A nanobody against a MIP18 family-like domain

The surface this nanobody covered on its target, a MIP18 family-like domain-containing protein, was a patchwork of loops and helix. It included a tryptophan near the end of the chain, several other greasy side chains, a few charges and some exposed backbone. All structures and outcomes here came from computation, and none was measured in an experiment.

The target sequence: MITTEEIKNKLKEVVDPELGVNIVDLGLVYEIREDKGNINILMTLTTPGCPMAAGFTQEVERKIRQIKGVKKVRVDLTFDPPWTPDKMSKEARKKLGWRT

The starting nanobody: QVQLVESGGGLVQAGDSLRLSCAASGRTESVYKMGWFRQAPGKERERVASIIVSIGFTDYADSVKGRFTISRDNAKRTLYLQMNTLKPEDTAVYYCAARTRSGKDYWGQGTQVTVSS

Co-folded model of the target and the binder:
């Protein structure tokens, strides 16, 4: 049985190249569903018109397929609700803050 | 490659407001975050506020939360610091800073803010 935690840990390998923070810590993953090896990811982007959108969803799918026992992967984008910096984890906020 | 020029400093009384500006020029497309720092005589330079250019995430030192606001005009490539309810302890030279995605920091010359009681 593939756990939500296994899926989340795999998603942490997907990094936003502009911000240098993984998509889980950025708060881009809205929903994770698993049923008998079928994985559905509902996620968003920091910018709705991002031309990199297809590349992001393909990378997410590719990473999830690496988990043993995965059969099908579906990745859906939504912008409702829109992403805001408030969705970031404490780790992400610490990393993006300026330390001297 | 990145030049930063601060303006808007001056002498004000406690309780007053002041707005600092930082004009950025040169190769600014690589700038990832910008910020304001300050240094009072005999003290270490400290972070006042910072902003991530692309997403607008702001971060403030505890001593200025609720009184200072960092913002940026993308079209003019100008960083601002709105300073309200100024206190004598806000007296310092204020520096604009920019950090590129490669981690290189650029600094302005500084602008003096003096708050008298």
């Amino acid at each position: 049985m593939i756990t939500t935690e296994e899926i989340k840990n795999k998603l942490k390998e997907v990094v936003d190249p502009e911000l240098g923070v993984n998509i889980v810590d950025l708060g881009l993953v809205y929903e994770i569903r698993e049923d008998k090896g079928n994985i559905n990811i509902l996620m968003t982007l920091t910018t709705p018109g991002c031309p990199m959108a297809a590349g992001f969803t393909q990378e997410v799918e590719r990473k999830i397929r690496q988990i043993k026992g995965v059969k099908k992967v579906r990745v859906d984008l939504t912008f409702d609700p829109p992403w805001t910096p408030d969705k970031m984890s404490k780790e992400a906020r610490k990393k993006l803050g300026w330390r001297t | 490659q990145v030049q930063l020029v601060e303006s808007g400093g001056g002498l004000v009384q406690a309780g007053d407001s002041l707005r600092l500006s930082c004009a950025a020029s040169g190769r600014t497309e690589s700038v990832y975050k910008m910020g304001w720092f300050r240094q009072a005589p005999g003290k270490e330079r400290e972070r006042v506020a910072s902003i991530i250019v692309s997403i607008g995430f702001t971060d403030y030192a505890d001593s200025v939360k609720g009184r200072f606001t960092i913002s940026r005009d993308n079209a003019k490539r100008t960083l601002y610091l709105q300073m309200n309810t100024l206190k004598p302890e806000d007296t310092a030279v204020y520096y604009c800073a920019a950090r590129t995605r490669s981690g290189k920091d650029y600094w302005g010359q500084g602008t003096q803010v003096t708050v008298s009681s």

Numbering runs sequentially along each chain, without an antibody scheme. At the start, the binder's K33, F37, R47, S50, A97 and R99 surrounded the target's W98, while its CDR2 loop lay across the target's L19, W83, P85, M88, R93 and L96. In each round a script made changes to the baseline, the best design so far.

Round 1 changed K to Y at position 33, S to A at position 54 and F to L at position 57. K33, in CDR1, had hydrogen-bonded to the backbone of the target's L96 and G97 and rested against W98. In CDR2, S54 had grazed the target's E18 and L19, and F57 had covered P85, M88, R93 and L96. Predicted affinity fell sharply. The variant could not be placed with confidence, and no single change could be blamed.

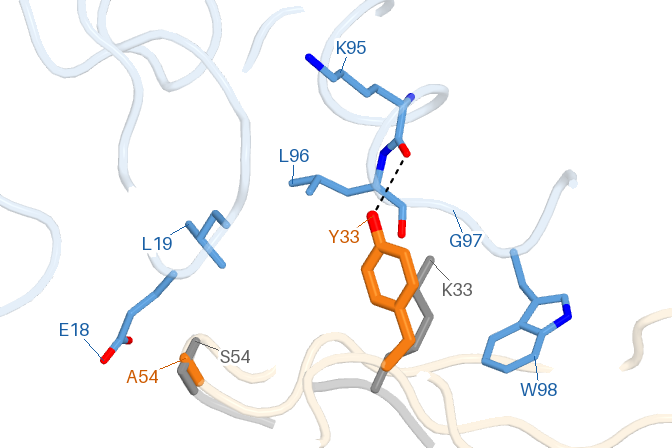
K to Y at position 33 and S to A at position 54 near the target's E18, L19 and K95 to W98, with old side chains gray, new ones orange and target residues blue. Here and below, any dashes link polar atoms that lie close in one sampled model; the text goes by what most predictions agree on, which may be fewer bonds.

Round 2 changed S to Q at position 50, a CDR2 residue lying against the target's W98. Computed binding went down. The glutamine hydrogen-bonded to the backbone of the target's L96 and W98, but the binder's R47 lost both its hydrogen bond and its packing with W98. The longer side chain probably displaced a useful neighbor.

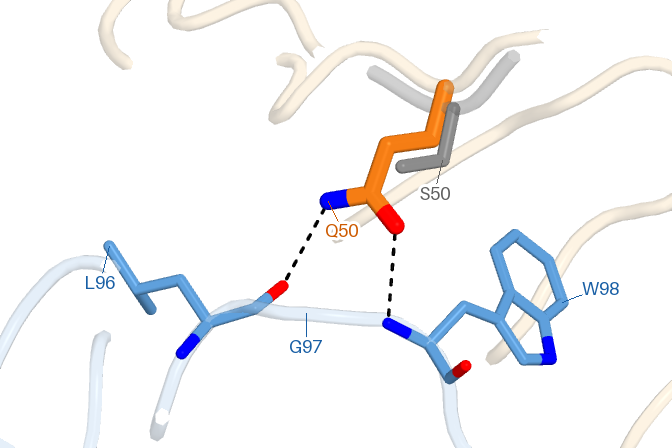
S to Q at position 50, beside the target's L96, G97 and W98.

Round 3 changed F to W at position 57, where the ring sat on the target's P85, M88, R93 and L96. Predicted affinity rose, and this became the baseline. Tryptophan kept all four contacts and also reached the target's G97, suggesting that this broad, mostly nonpolar patch had room for a larger ring.

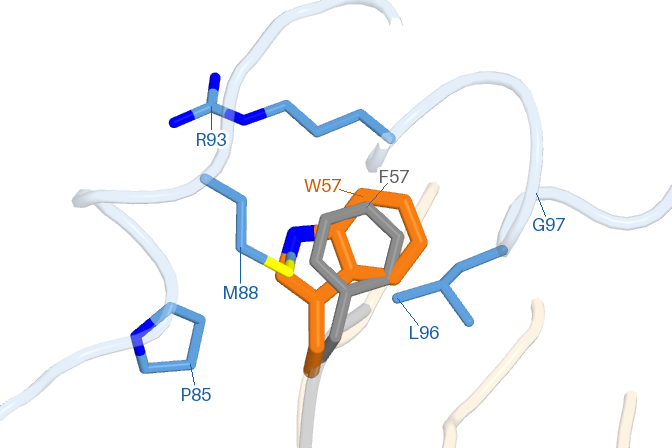
F to W at position 57, with the target's P85, M88, R93, L96 and G97.

Round 4 combined K to Y at position 33, I to F at position 52 and W to F at position 57. K33 had held the target's backbone, I52 in CDR2 had touched its L96, and W57 had covered the adjoining patch. The calculation strongly disfavored the set and gave no reliable pose. Besides undoing the previous gain, it put two new rings near the target's L96, which may have crowded the site.

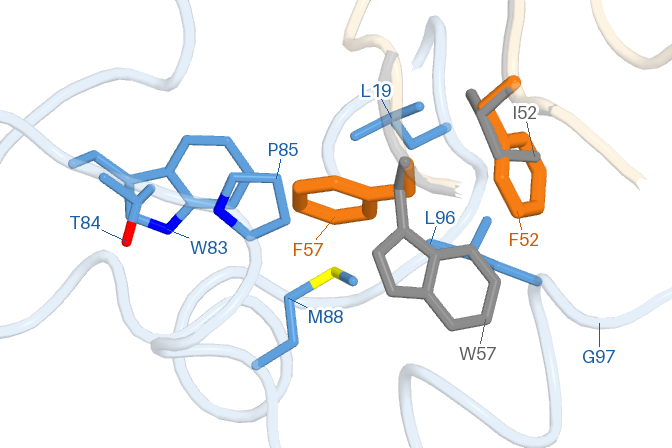
W to F at position 57 and I to F at position 52, overlaid on the earlier pose near the target's L19, P85, M88 and L96.

Round 5 changed Y to W at position 32, G to L at position 35 and I to W at position 52. In this baseline, Y32 and G35 of CDR1 only brushed the target's E18 and W98, respectively, while I52 met L96. Computed binding dropped steeply, with no dependable pose. All three changes added bulk, perhaps more than would fit.

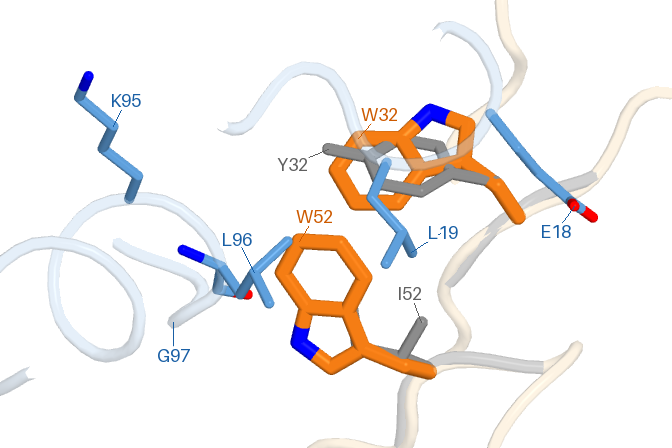
I to W at position 52 and Y to W at position 32, overlaid on the earlier pose beside the target's E18, L19 and L96.

Round 6 changed only I to E at position 52, the binder's contact with the target's L96. Predicted affinity was much lower. The glutamate lay against the target's L19 instead, K33 lost its hydrogen bond to L96, and W57 left G97. A new bond from the binder's R101 to the backbone of the target's E18 did not compensate. A charge among leucines was likely costly, as was losing isoleucine's shape.

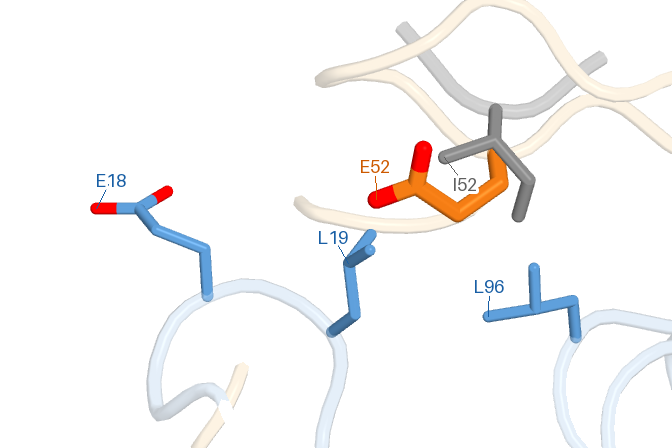
I to E at position 52, with the target's E18, L19 and L96.

Round 7 changed K to V at position 33, I to M at position 52 and A to L at position 97. The old residues had all met the target's L96 to W98 stretch, with A97 of CDR3 against the tryptophan. Together the changes were predicted to destabilize the complex severely. No trustworthy pose emerged to show which mattered most.

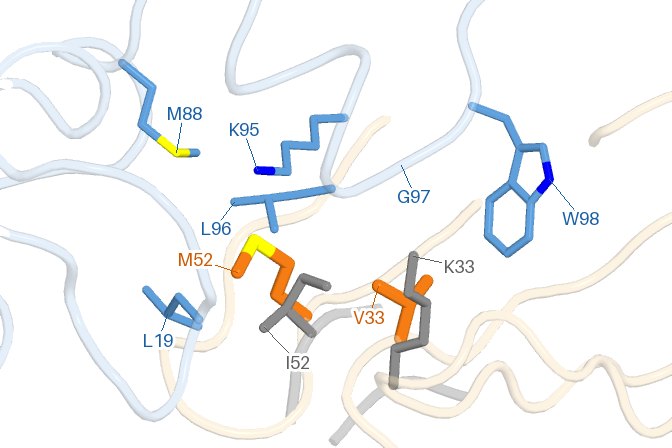
K to V at position 33 and I to M at position 52, near the target's L19, L96, G97 and W98.

Round 8 changed Y to L at position 32, S to A at position 54 and G to E at position 103. Y32 and S54 had only skimmed the target's loop around E18, and G103 in CDR3 had no lasting contact. Computed binding went up, and all three were carried into the new baseline. L32 settled on the target's L19 and A54 on E18, while E103 made no steady contact. The binder's R101 also came to lie against the target's E18, though its R47 now sat near the like charge of the target's R99. A closer fit along the E18 loop was a plausible reason, but the credit belonged to the set.

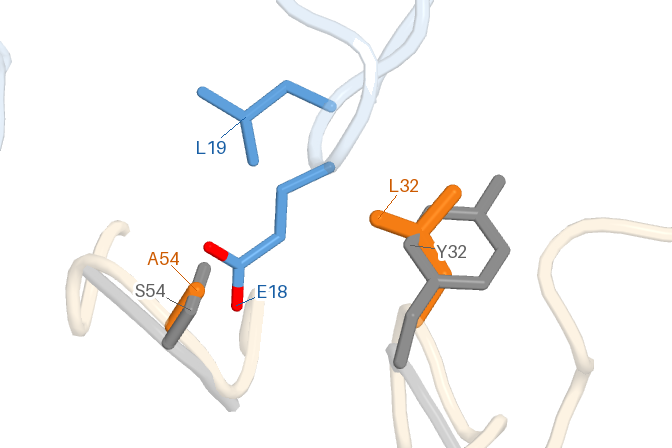
Y to L at position 32 and S to A at position 54, beside the target's E18 and L19.

Round 9 changed S to I at position 30, K to I at position 33 and I to V at position 52. S30 in CDR1 had no steady partner, K33 bonded to the target's backbone, and I52 touched its L96. Predicted affinity was essentially unchanged, so the baseline stayed. I30 remained free, I33 packed against the target's L96 and W98, and V52 kept L96. The binder's R47 and S50 now bonded to the backbone of the target's G97, although R47 lost its bond to W98, S50 left W98 and F37 left T100. The new contacts apparently balanced those lost, including the lysine's bonds.

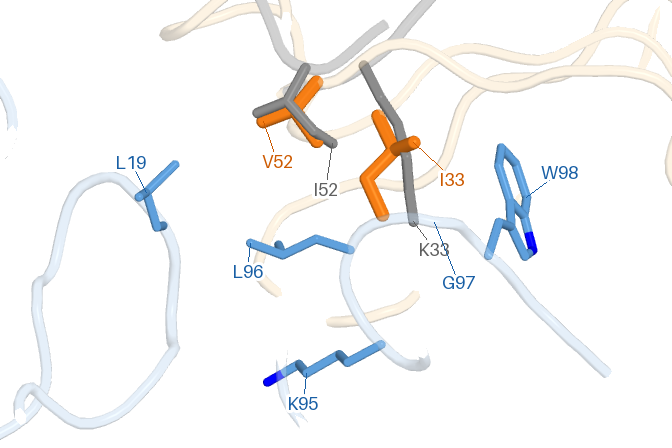
K to I at position 33 and I to V at position 52, with the target's L19, L96, G97 and W98.

Round 10 changed D to Y at position 105, a CDR3 residue just within reach of the target's W98. The calculation disfavored it. The tyrosine did pack against W98, and the binder's K33 gained a contact with the target's L96, so the contacts did not explain the decline.

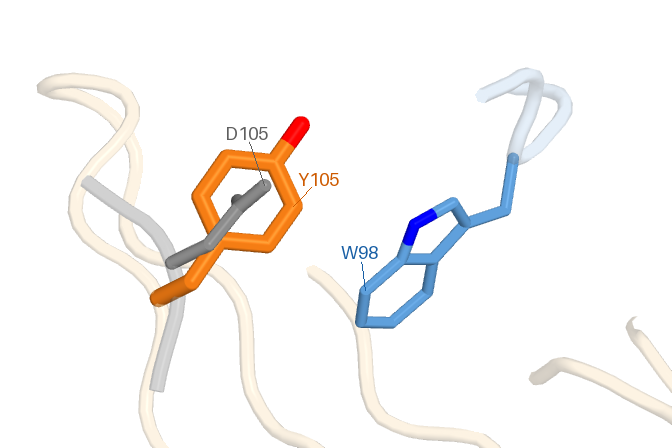
D to Y at position 105, next to the target's W98.

Round 11 changed K to T at position 33, where the lysine bonded to the target's L96 and G97 and lay along W98. Predicted affinity fell a long way. Threonine kept only the bond to L96, and the binder shifted. Its I52 and W57 found new contacts, but F37 lost the target's W98 and T100, and R47 lost its bond to W98. Threonine was probably too short and polar to cover the tryptophan as lysine, or the isoleucine of round 9, had done.

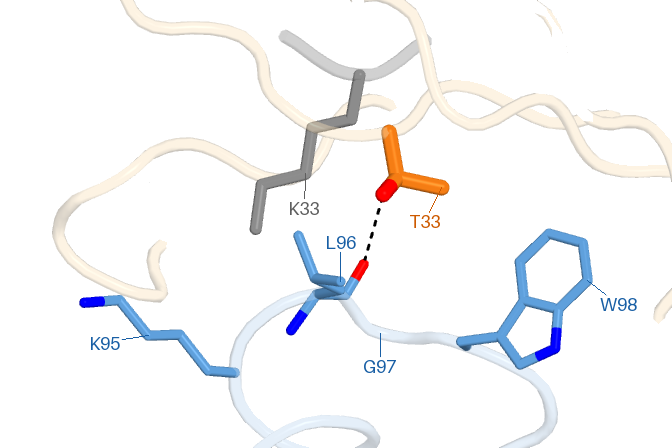
K to T at position 33, beside the target's K95, L96, G97 and W98.

Round 12 changed I to P at position 55, a CDR2 residue that by now touched the target's L19, T46, W83 and M88. Computed binding went down drastically, and the pose became uncertain. Proline offers less greasy surface and restricts the backbone, so it may have both emptied this patch and bent the loop.

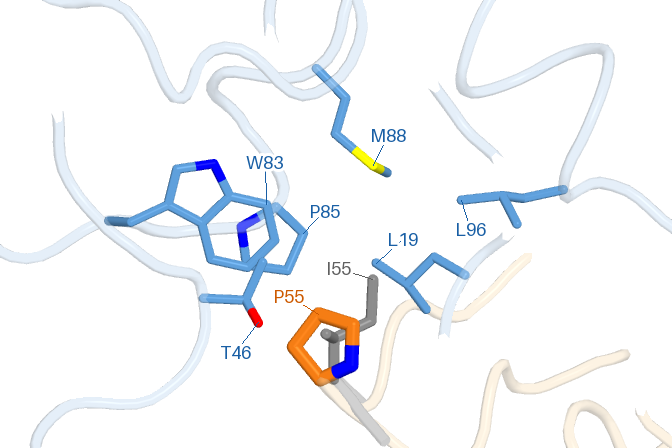
I to P at position 55, overlaid on the earlier pose among the target's L19, T46, W83 and M88.

Round 13 changed G to E at position 35, R to H at position 99 and R to K at position 101. G35 had been at the edge of the target's W98, the binder's R99 had lain against that ring, and R101 had formed a salt bridge with the target's E18. The trio was strongly disfavored by the calculation, with no credible pose. A new charge beside the tryptophan might have hurt, but so might the loss of either CDR3 arginine.

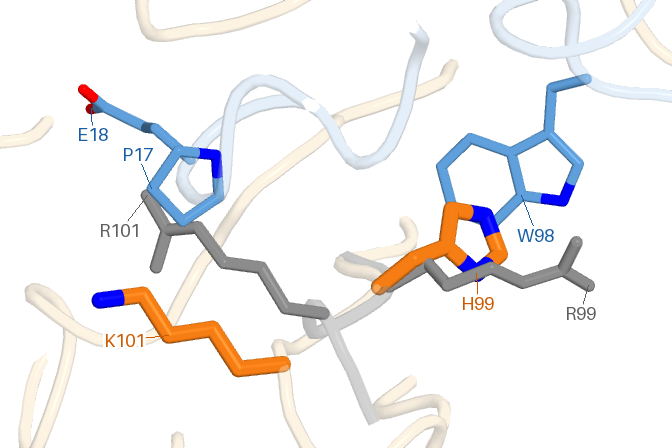
R to K at position 101 and R to H at position 99, overlaid on the earlier pose with the target's P17, E18 and W98.

Round 14 changed A to P at position 97, another binder contact with the target's W98. Computed binding held about level, and the baseline stood. Proline kept the contact, presumably because it too is compact and nonpolar.

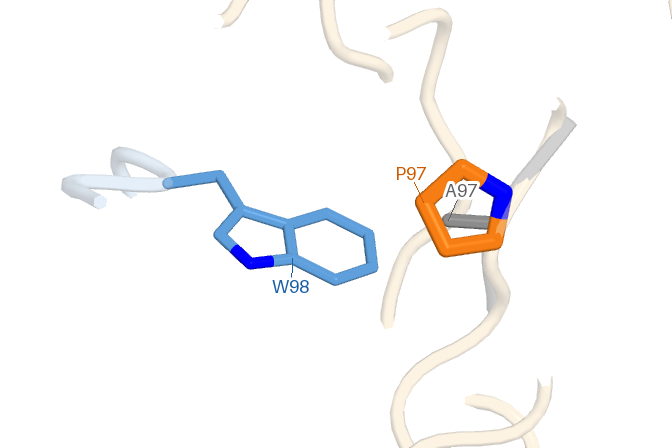
A to P at position 97, beside the target's W98.

Round 15 changed I to L at position 52, against the target's L96. Predicted affinity was far lower. Leucine still touched L96, and the binder's R47 and S50 gained bonds to the target's G97, but K33 lost both backbone bonds and F37 lost T100. Leucine matches isoleucine in size, so shape was the likely issue: isoleucine and the valine tolerated in round 9 both branch right next to the backbone.

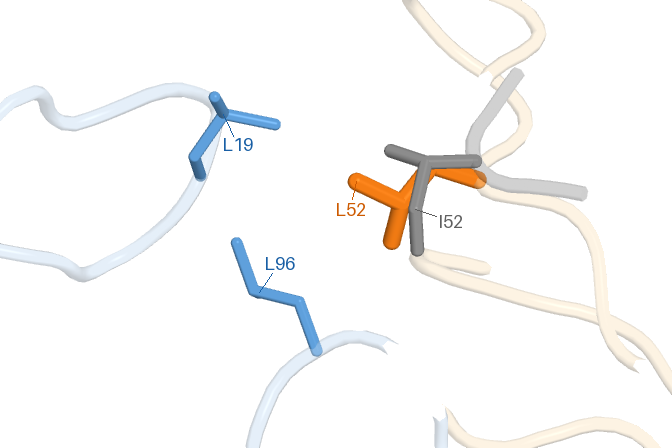
I to L at position 52, with the target's L19 and L96.

Round 16 changed K to M at position 33, I to F at position 52 and D to Y at position 59. K33 and I52 had met the target around L96, and D59 in CDR2 had formed a salt bridge with the target's R99. Computed binding plunged, and no pose was convincing. The set removed two hydrogen bonds and a charge pair while adding two rings, any of which could have contributed.

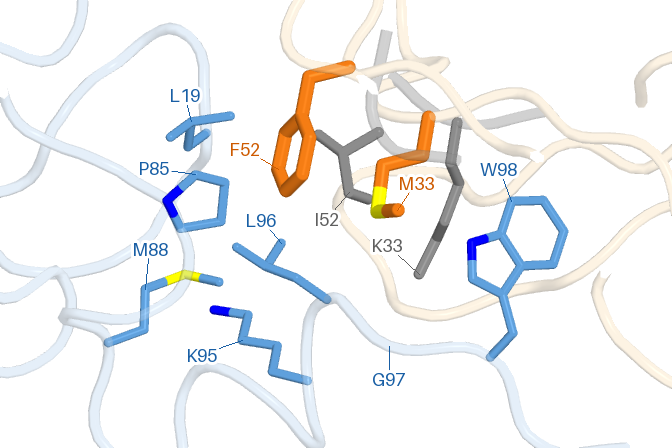
K to M at position 33 and I to F at position 52, near the target's L19, L96, G97 and W98.

Round 17 changed K to R at position 33, A to I at position 54 and R to P at position 99. K33 had gripped the target's backbone, A54 had touched its E18, and the binder's R99 had flanked W98. The changes were predicted to destabilize the complex greatly. Without a reliable pose, crowding and a distorted CDR3 remained only guesses.

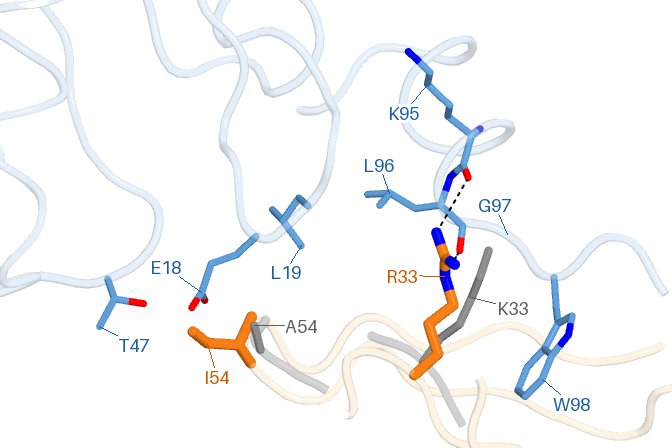
K to R at position 33 and A to I at position 54, near the target's E18, L19 and K95 to W98.

The best design overall was the one from round 8, with L32, A54, W57 and E103 differing from the start. Its predicted affinity was much higher than the original's, and its modelled interface was confident.

Its sequence: QVQLVESGGGLVQAGDSLRLSCAASGRTESVLKMGWFRQAPGKERERVASIIVAIGWTDYADSVKGRFTISRDNAKRTLYLQMNTLKPEDTAVYYCAARTRSEKDYWGQGTQVTVSS

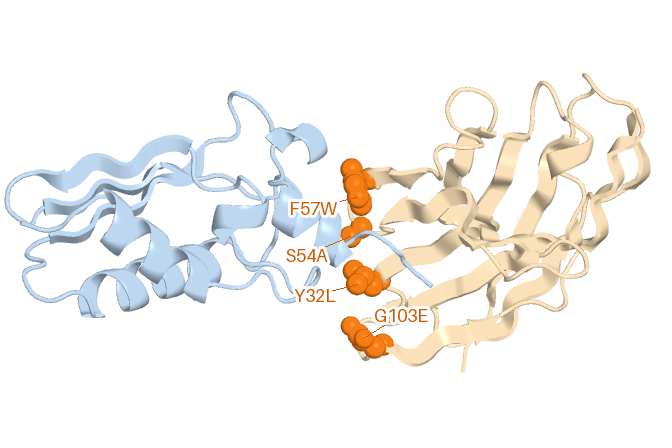
The final complex, with the target pale blue, the binder pale orange and the side chains that differ from the start as orange spheres.

The predictions favored a binder that kept the target's W98 enclosed by K33, F37, R47, S50, A97 and R99. Position 33 suited lysine, which both covered the ring and bonded to nearby backbone, though isoleucine was tolerated alongside V52 and I30. Position 50 did better with serine than glutamine, and position 97 accepted alanine or proline. On the neighboring greasy surface, the calculation preferred a large aromatic at position 57, isoleucine at 55, and a nonpolar residue branched next to the backbone at 52.

At the edges, the favored design set L32 against the target's L19 and A54 against E18, changes that arrived together with E103. It also paired its R101 with the target's E18 and its D59 with the target's R99, though neither salt bridge was tested alone. The predictions argued against threonine at 33, glutamate or leucine at 52, proline at 55 and tyrosine at 105, and every combination with an aromatic at 33 or 52 fared badly. They favored new contacts mainly when the existing hold on the target's L96 to W98 stretch was preserved.